Target, Glc operon protein GlcG from Pseudomonadota: MKTQAVLELSDVNRLLDAGQQEAEANGWAVTIAVADAGGHLLGLRRLDGAAPFSAGIATEKARNAAIGRKETQAFEDMINNGRTAFVSAPMQALLAGGVPVTVEGEVVASVGISGVKPDQDVQVAKAAVAALS

Starting design, a 77-residue minibinder: SLSIPQLAQQVLQPFDANESMDAAVDEARRGMRERAASGELSPDDARYLVATYRLILKYFPDERGVQEALREVRAAQ

Computed backbone of the complex, before any changes:
């Protein structure tokens, strides 16, 4: 049996604050979702102007990054490169914008962003994750 | 030409960005019809399109173009 770091609420708020700061600095209206290592939601912040459905999509991106143990850009890249063997996996919204939080080589949480273009979603997610490094 | 999963991703990108998906849906419908007619629509590709359209309809249940696209994929299976 091995131990794994677990986010506290203060860590969740640091991720949300950093993501919000990056999005606002660019004039982007997004939803920011933070999930645990199992892909369960720990916190969500829908910025003013973000469409209501972006809350659901950001949550799915966070879930996919956590359970898939990688940036969701990788899943989108595989599809775009014709590698579709995982298409039958139990994941929906296989879109860029989910980024895992890794501590000592273990995925302990994730961030999902929805509401802008894929590269912009990823930019916000990475700014959020950088707040815990 | 784009693969079926790539056509589905083209629908999801404007959906994710809260933009019109109409042109992308039309292109995906044409791509699906072509593959079905030539016997090249794999079960995995059909399943991916169904999942894509169902996700959109969860949030936009009145999207007629997506409703029709979903019915067409199911009829082609």
């Amino acid at each position: 049996m091995k131990t794994q770091a677990v986010l506290e609420l203060s860590d969740v708020n640091r991720l949300l604050d950093a993501g919000q700061q990056e999005a606002e600095a660019n004039g982007w209206a997004v939803t920011i979702a933070v999930a645990d290592a199992g892909g369960h939601l720990l916190g969500l912040r829908r910025l003013d102007g973000a469409a209501p459905f972006s809350a659901g999509i950001a949550t799915e991106k966070a879930r996919n990054a956590a359970i898939g143990r990688k940036e969701t850009q990788a899943f989108e890249d595989m599809i775009n490169n014709g590698r579709t063997a995982f298409v039958s996996a139990p994941m929906q919204a296989l879109l860029a914008g989910g980024v895992p939080v890794t501590v000592e080589g273990e995925v302990v949480a994730s961030v999902g962003i929805s509401g802008v273009k894929p590269d912009q979603d990823v930019q916000v997610a990475k700014a959020a994750v950088a707040a815990l490094s | 030409s784009l693969s079926i999963p790539q056509l589905a991703q083209q629908v999801l990108q404007p959906f994710d960005a809260n933009e019109s998906m109409d042109a992308a849906v039309d292109e995906a419908r044409r791509g699906m019809r072509e593959r079905a007619a030539s016997g090249e629509l794999s079960p995995d590709d059909a399943r991916y399109l169904v999942a894509t359209y169902r996700l959109i309809l969860k949030y936009f249940p009145d999207e007629r173009g997506v409703q029709e696209a979903l019915r067409e994929v199911r009829a082609a299976q």

The site combines hydrophobic target residues (F53, I57, I79, V87, L95) with charged ones (E60, K61, E76, K117, D121). The binder's first helix runs from target N80 and T84 past L95 to K61, and its third helix meets V87, I57 and F53. All structures and binding effects here are model predictions, not experimental findings. Each variant is built on the reference, the best design so far.

## Variant 1: D16→E/E19→Q/Y59→M

Binder D16 forms a salt bridge with target K61, hydrogen-bonds to S114 and rests against L95, close to the like-charged D121. Binder E19 pairs with target K117, and binder Y59 covers target F53 and G56.

If the binder takes on these edits, its predicted engagement with the target is impaired. The model cannot place it reliably, so no new contacts can be read. Glutamate keeps the charge at 16 but may reach too far, though either other edit could be responsible. The starting design remains the reference.

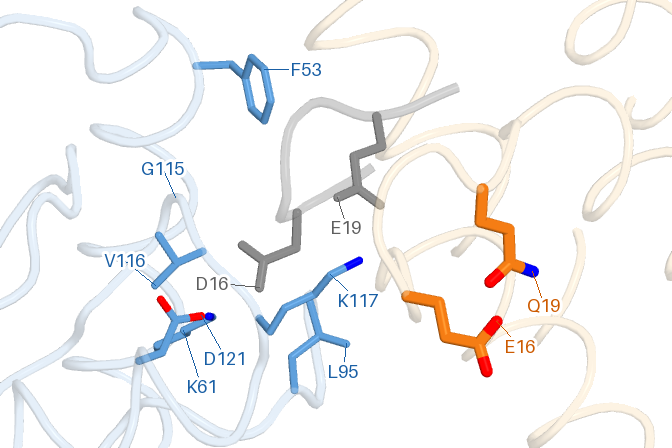
D16→E/E19→Q overlaid on the earlier pose near target K61, K117 and D121, with old side chains gray, new ones orange and target residues blue. Here and below, any dashes link polar atoms that lie close in one sampled model; only those that persist from model to model count as bonds in the text.

## Variant 2: D16→H/A17→R/Y59→I

Binder D16 and Y59 make the contacts just described, while A17 only grazes target G115 and V116.

If these edits are applied, predicted binding goes down sharply, again without a dependable pose. Histidine gives up the charge that complements target K61, arginine may crowd the neighboring loop, and isoleucine removes an aromatic face. Any could contribute, and none is kept.

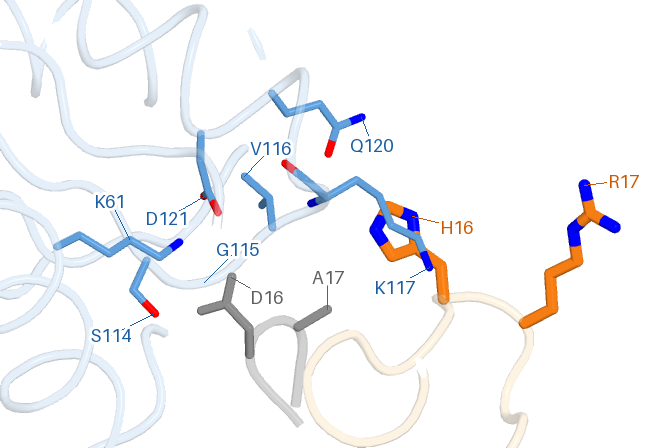
D16→H/A17→R overlaid on the earlier pose near target K61, G115 and V116.

## Variant 3: P5→V/E19→A

Binder P5 sits against target T84, and binder E19 makes the salt bridge to target K117.

For this variant, binding probably persists about unchanged. V5 touches target I79 as well as T84, while A19 has no lasting contact. Either the salt bridge is worth little or the extra packing offsets its loss. The reference stays.

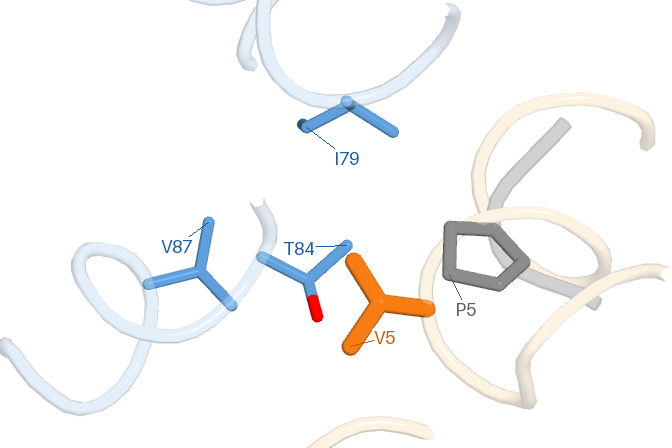
P5→V beside target I79, T84 and V87.

## Variant 4: Q6→E/D16→M

Binder Q6 lies against target N80 and hydrogen-bonds to its backbone, and binder D16 pairs with target K61.

Predicted binding after these edits is much weaker, and no trustworthy pose emerges. Charged glutamate cannot donate a hydrogen bond as glutamine can, and methionine cannot form a salt bridge, so two polar anchors may fail together. Both edits are dropped.

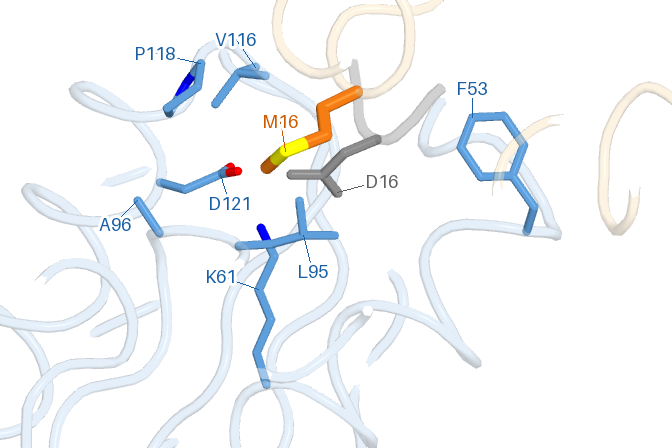
D16→M among target K61, L95 and D121.

## Variant 5: F60→L

Binder F60, in the loop after the third helix, leans on target F53.

By the model's reckoning, this variant is a stronger binder than the reference. L60 still meets target F53, while binder A17 gains contact with target V116 and binder Y59 with target I57. The smaller side chain may let its neighbors settle closer. This becomes the reference.

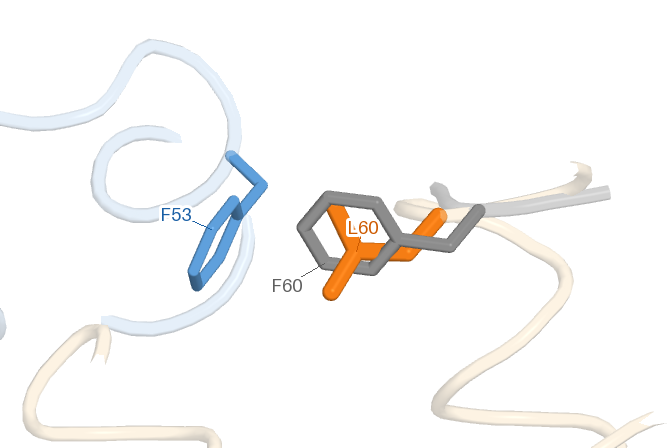
F60→L next to target F53.

## Variant 6: D16→M/A28→L

Alongside its side-chain contacts, binder D16 now shares a backbone hydrogen bond with target G115. Binder A28, in the second helix, has no regular target contact.

With these edits, the binder's engagement will likely be severely impaired. M16 touches target K61 and L95 but loses the salt bridge and both hydrogen bonds, and binder Q6 leaves target N80. L28 stays off the interface. The lost polar network is the likeliest cause, although L28 could disturb the fold. Neither edit is kept.

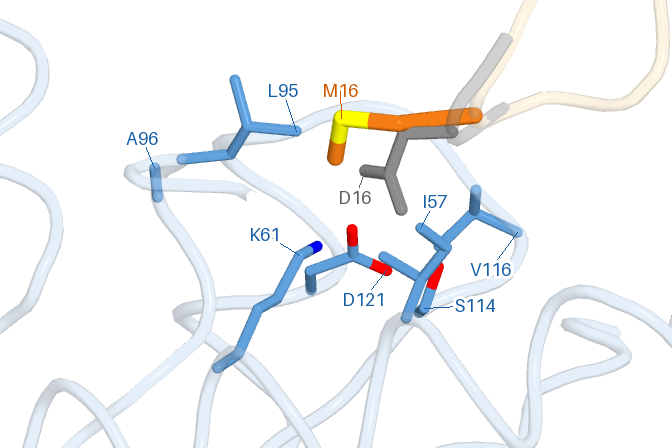
D16→M among target K61, L95 and S114.

## Variant 7: N18→H/E19→D/Y59→H

Binder N18 touches target A51 and F53, binder E19 pairs with target K117, and binder Y59 spans target F53, G56 and I57.

If these edits are applied, binding is expected to go down. The pose shifts: H18 and D19 lose hold of the target, H59 no longer reaches target I57, and hydrogen bonds to target N80 and E76 disappear. New packing by binder Q9 and L12 apparently cannot compensate. The reference is unchanged.

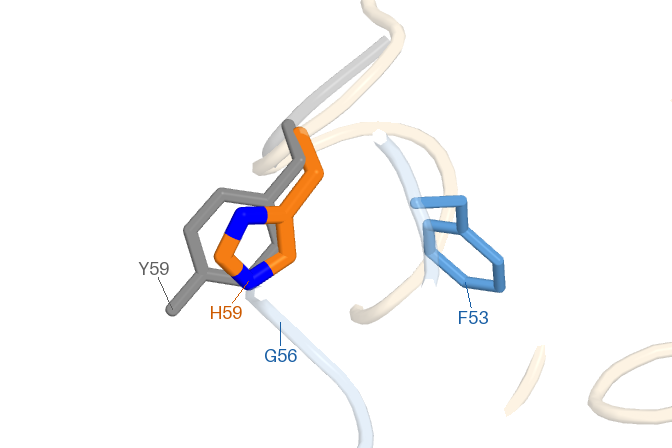
Y59→H beside target F53 and G56, with the old binder overlaid on the new pose.

## Variant 8: V25→L/Y48→F

Binder V25 lies away from the interface, and binder Y48 rests on target V87.

For this variant, binding probably improves. F48 reaches target I79 and T84 as well as V87, suggesting that the ring fits this largely nonpolar patch better without its hydroxyl. L25 stays clear of the target but might help the binder's own packing. Both edits enter the reference.

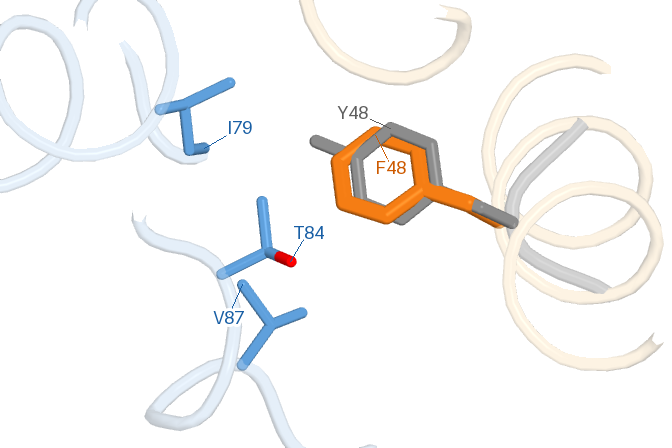
Y48→F against target I79, T84 and V87.

## Variant 9: L55→K/K58→M

Binder L55 contacts target A93, while binder K58 has no stable partner on the target.

Modelled binding after these edits is far weaker. K55 forms a salt bridge with target E60, which M58 just brushes, and binder P5 loses target T84. The ion pair may not repay the cost of stripping water from a lysine and giving up leucine's hydrophobic contact. The variant is set aside.

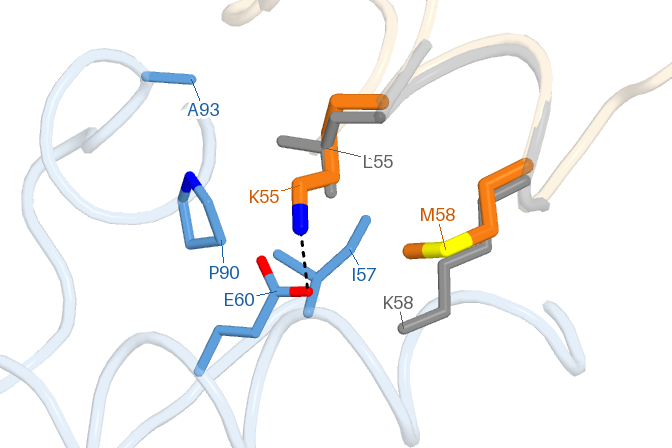
L55→K/K58→M near target I57, E60 and A93.

## Variant 10: F15→Y

Binder F15 nestles against target F53 and I57.

By the model's reckoning, this variant binds more weakly than the reference. Y15 keeps target F53 but loses I57, and binder A17, N18 and Y59 each shed a contact. The hydroxyl is the only change, so this hydrophobic spot seems to accommodate it poorly. F15 stays.

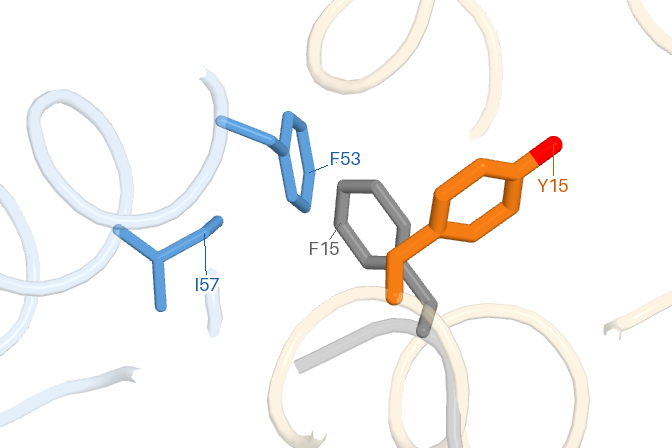
F15→Y beside target F53 and I57.

## Variant 11: Q9→R/Q13→R

Binder Q9 touches target I79 and hydrogen-bonds to the backbone of L94. Binder Q13 hydrogen-bonds to target E76.

If the binder takes on both arginines, its engagement will likely be greatly impaired. Yet R9 keeps the old contacts and adds target E76, while R13 forms a salt bridge with E76 and touches target P118. These contacts do not explain the drop, though two bulky positive side chains one turn apart may be costly. Neither is kept.

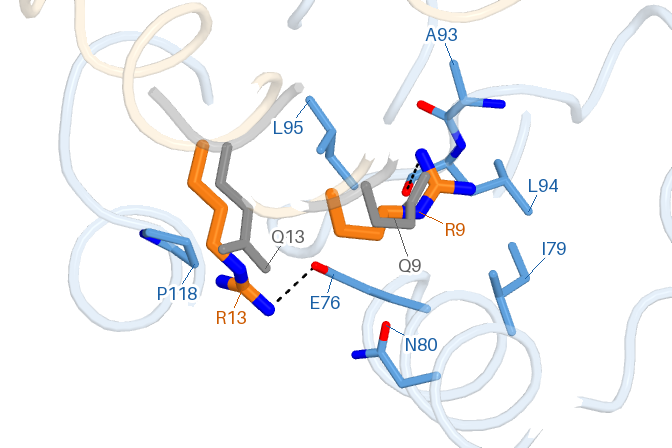
Q9→R/Q13→R near target E76, I79, L94 and P118.

## Variant 12: Q13→M/F48→L

Binder Q13 has its hydrogen bond to target E76, and binder F48 covers target I79, T84 and V87.

If these edits are applied, predicted binding falls. M13 trades the hydrogen bond for contact with target P118, L48 retains only target I79, and binder Q6 loses its bond to target N80. Leucine may be too small to span the patch, though the two edits cannot be separated. The reference holds.

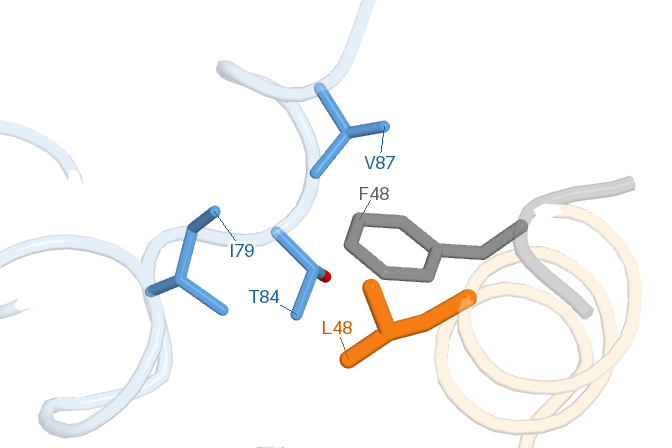
F48→L near target I79, T84 and V87.

## Variant 13: Q9→I/P14→A

Binder Q9 engages target I79 and the L94 backbone. Binder P14 sits within the first helix without a lasting target contact.

For this variant, binding probably improves. I9 gives up the hydrogen bond but contacts target E76, I79 and L95, and binder D16 adds packing against target S114. A14 stays off the target, but replacing proline may steady the helix that carries so much of the interface. Either edit could account for the gain, and both join the reference.

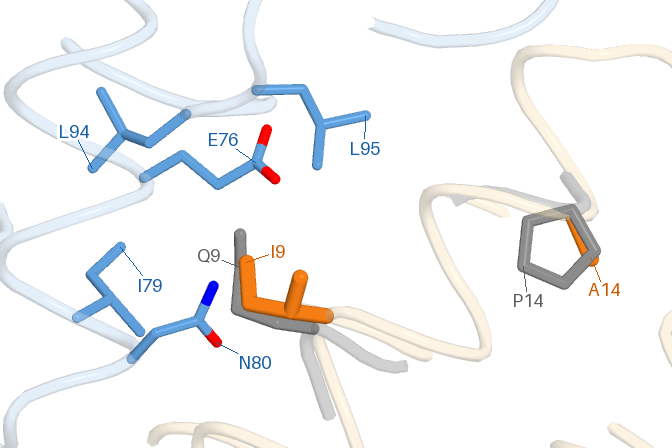
Q9→I/P14→A near target E76, I79 and L95.

## Variant 14: L12→V/N18→L

Binder L12 rests on target L95, and binder N18 on target A51 and F53.

Computed binding after these edits is much weaker. V12 touches target F53 and L95, while L18 keeps only A51. Some contacts appear elsewhere, but binder Q6 and Q13 lose their hydrogen bonds to target N80 and E76. Valine is shorter and less suited to a helix, and leucine may suit the loop less than asparagine, so either could unseat the first helix. Both are discarded.

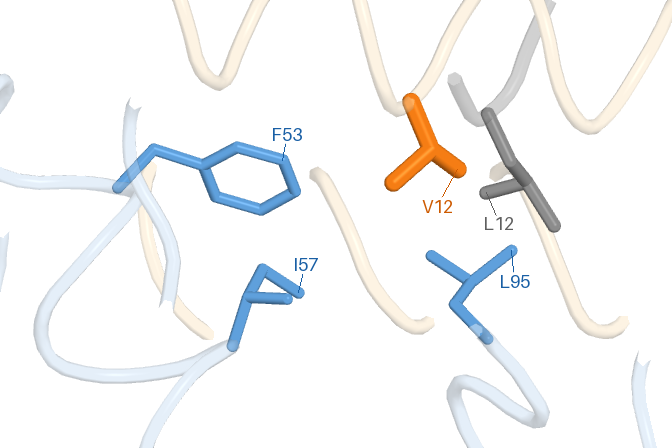
L12→V near target F53, I57 and L95.

## Variant 15: I9→Q/Q13→E/E63→Q

Binder I9 contacts target E76, I79 and L95. Binder Q13 hydrogen-bonds to target E76 and touches P118, while binder E63 is off the interface.

By the model's reckoning, this variant outbinds the reference. The restored Q9 touches target I79 and hydrogen-bonds to both E76 and the L94 backbone. E13 keeps target P118 but brings a like charge near E76, and Q63 makes no regular contact. The two bonds from Q9 may outweigh that repulsion, though no edit is isolated. All three are carried forward.

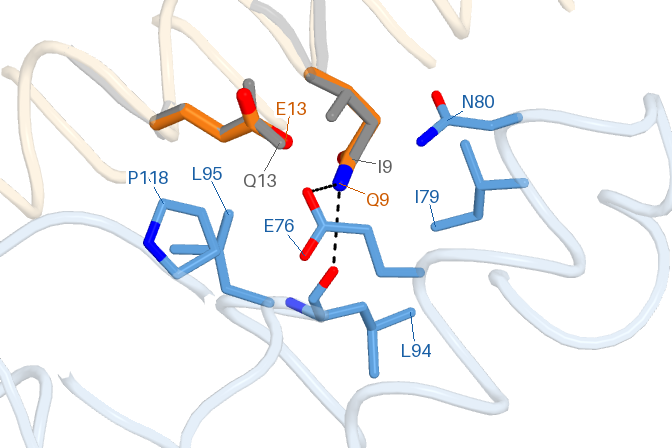
I9→Q/Q13→E near target E76, L94 and P118.

## Variant 16: E13→N/Y59→S

Binder E13 sits by target E76 and P118, and binder Y59 covers target F53, G56 and I57.

If the binder takes on these edits, its engagement will likely be badly impaired. N13 hydrogen-bonds to target E76, but binder Q9 loses its own bond there. S59 reaches only target F53, and binder F48 slips off target V87. Losing the broad tyrosine ring is a plausible cause, and relieving the repulsion does not appear to compensate. The reference stays.

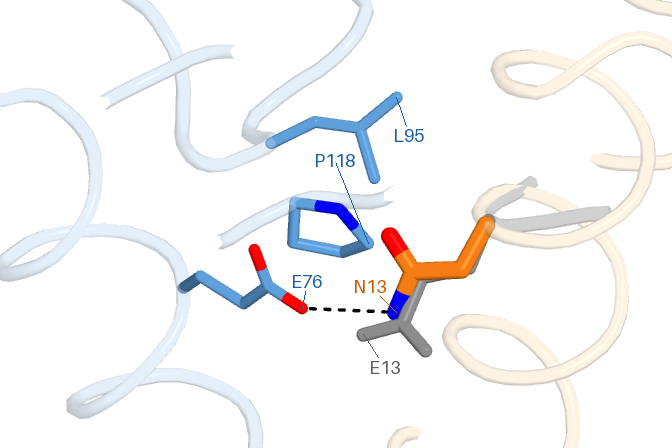
E13→N near target E76, L95 and P118.

## Variant 17: D16→F/L60→N

Binder D16 engages target K61, L95, S114 and G115, and binder L60 lies against target F53.

If these edits are applied, predicted binding drops steeply, and the model finds no convincing pose. The pair puts a bulky nonpolar ring into a polar network and an amide against an aromatic surface, either of which could be disruptive. Neither is adopted.

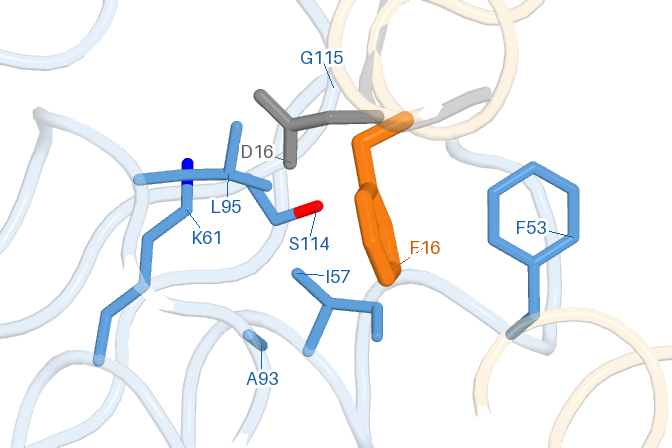
D16→F overlaid on the earlier pose near target K61, L95 and S114.

## What the target wants

The best design is variant 15, which carries Q13→E/P14→A/V25→L/Y48→F/F60→L/E63→Q. It has a confidently modelled interface and is predicted to bind far better than the start.

Final design: SLSIPQLAQQVLEAFDANESMDAALDEARRGMRERAASGELSPDDARFLVATYRLILKYLPDQRGVQEALREVRAAQ

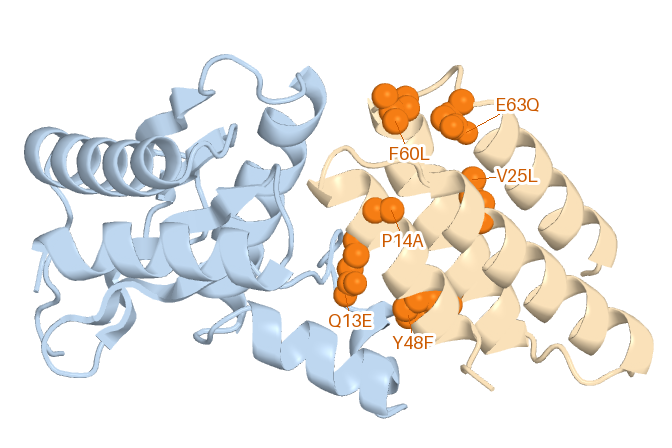
The whole final complex, target pale blue and binder pale orange, with side chains that differ from the start as orange spheres.

The predictions favor hydrophobic cover for target F53 and I57, supplied by binder F15 and Y59, with L60 on F53. Single edits show that phenylalanine is preferred to tyrosine at 15, and leucine to phenylalanine at 60. Evidence from combined edits supports phenylalanine at 48 over target I79, T84 and V87, leucine at 12 against target L95, and leucine at 55 by target A93.

Among polar contacts, the predictions favor aspartate at binder 16, facing target K61 and S114. Every variant replacing it fares worse, although each includes other edits. Binder Q6 and Q9 supply hydrogen bonds to the target backbone at N80 and L94, with isoleucine also workable at 9. Alanine at 14 may support their helix, while the salt bridge from binder E19 looks negotiable.

The predictions argue against smaller side chains at binder 48 and 59, added polarity on the hydrophobic patches, and reaching for target E60 or E76 with new positive charges. Both variants that add such a salt bridge are predicted to bind far more weakly.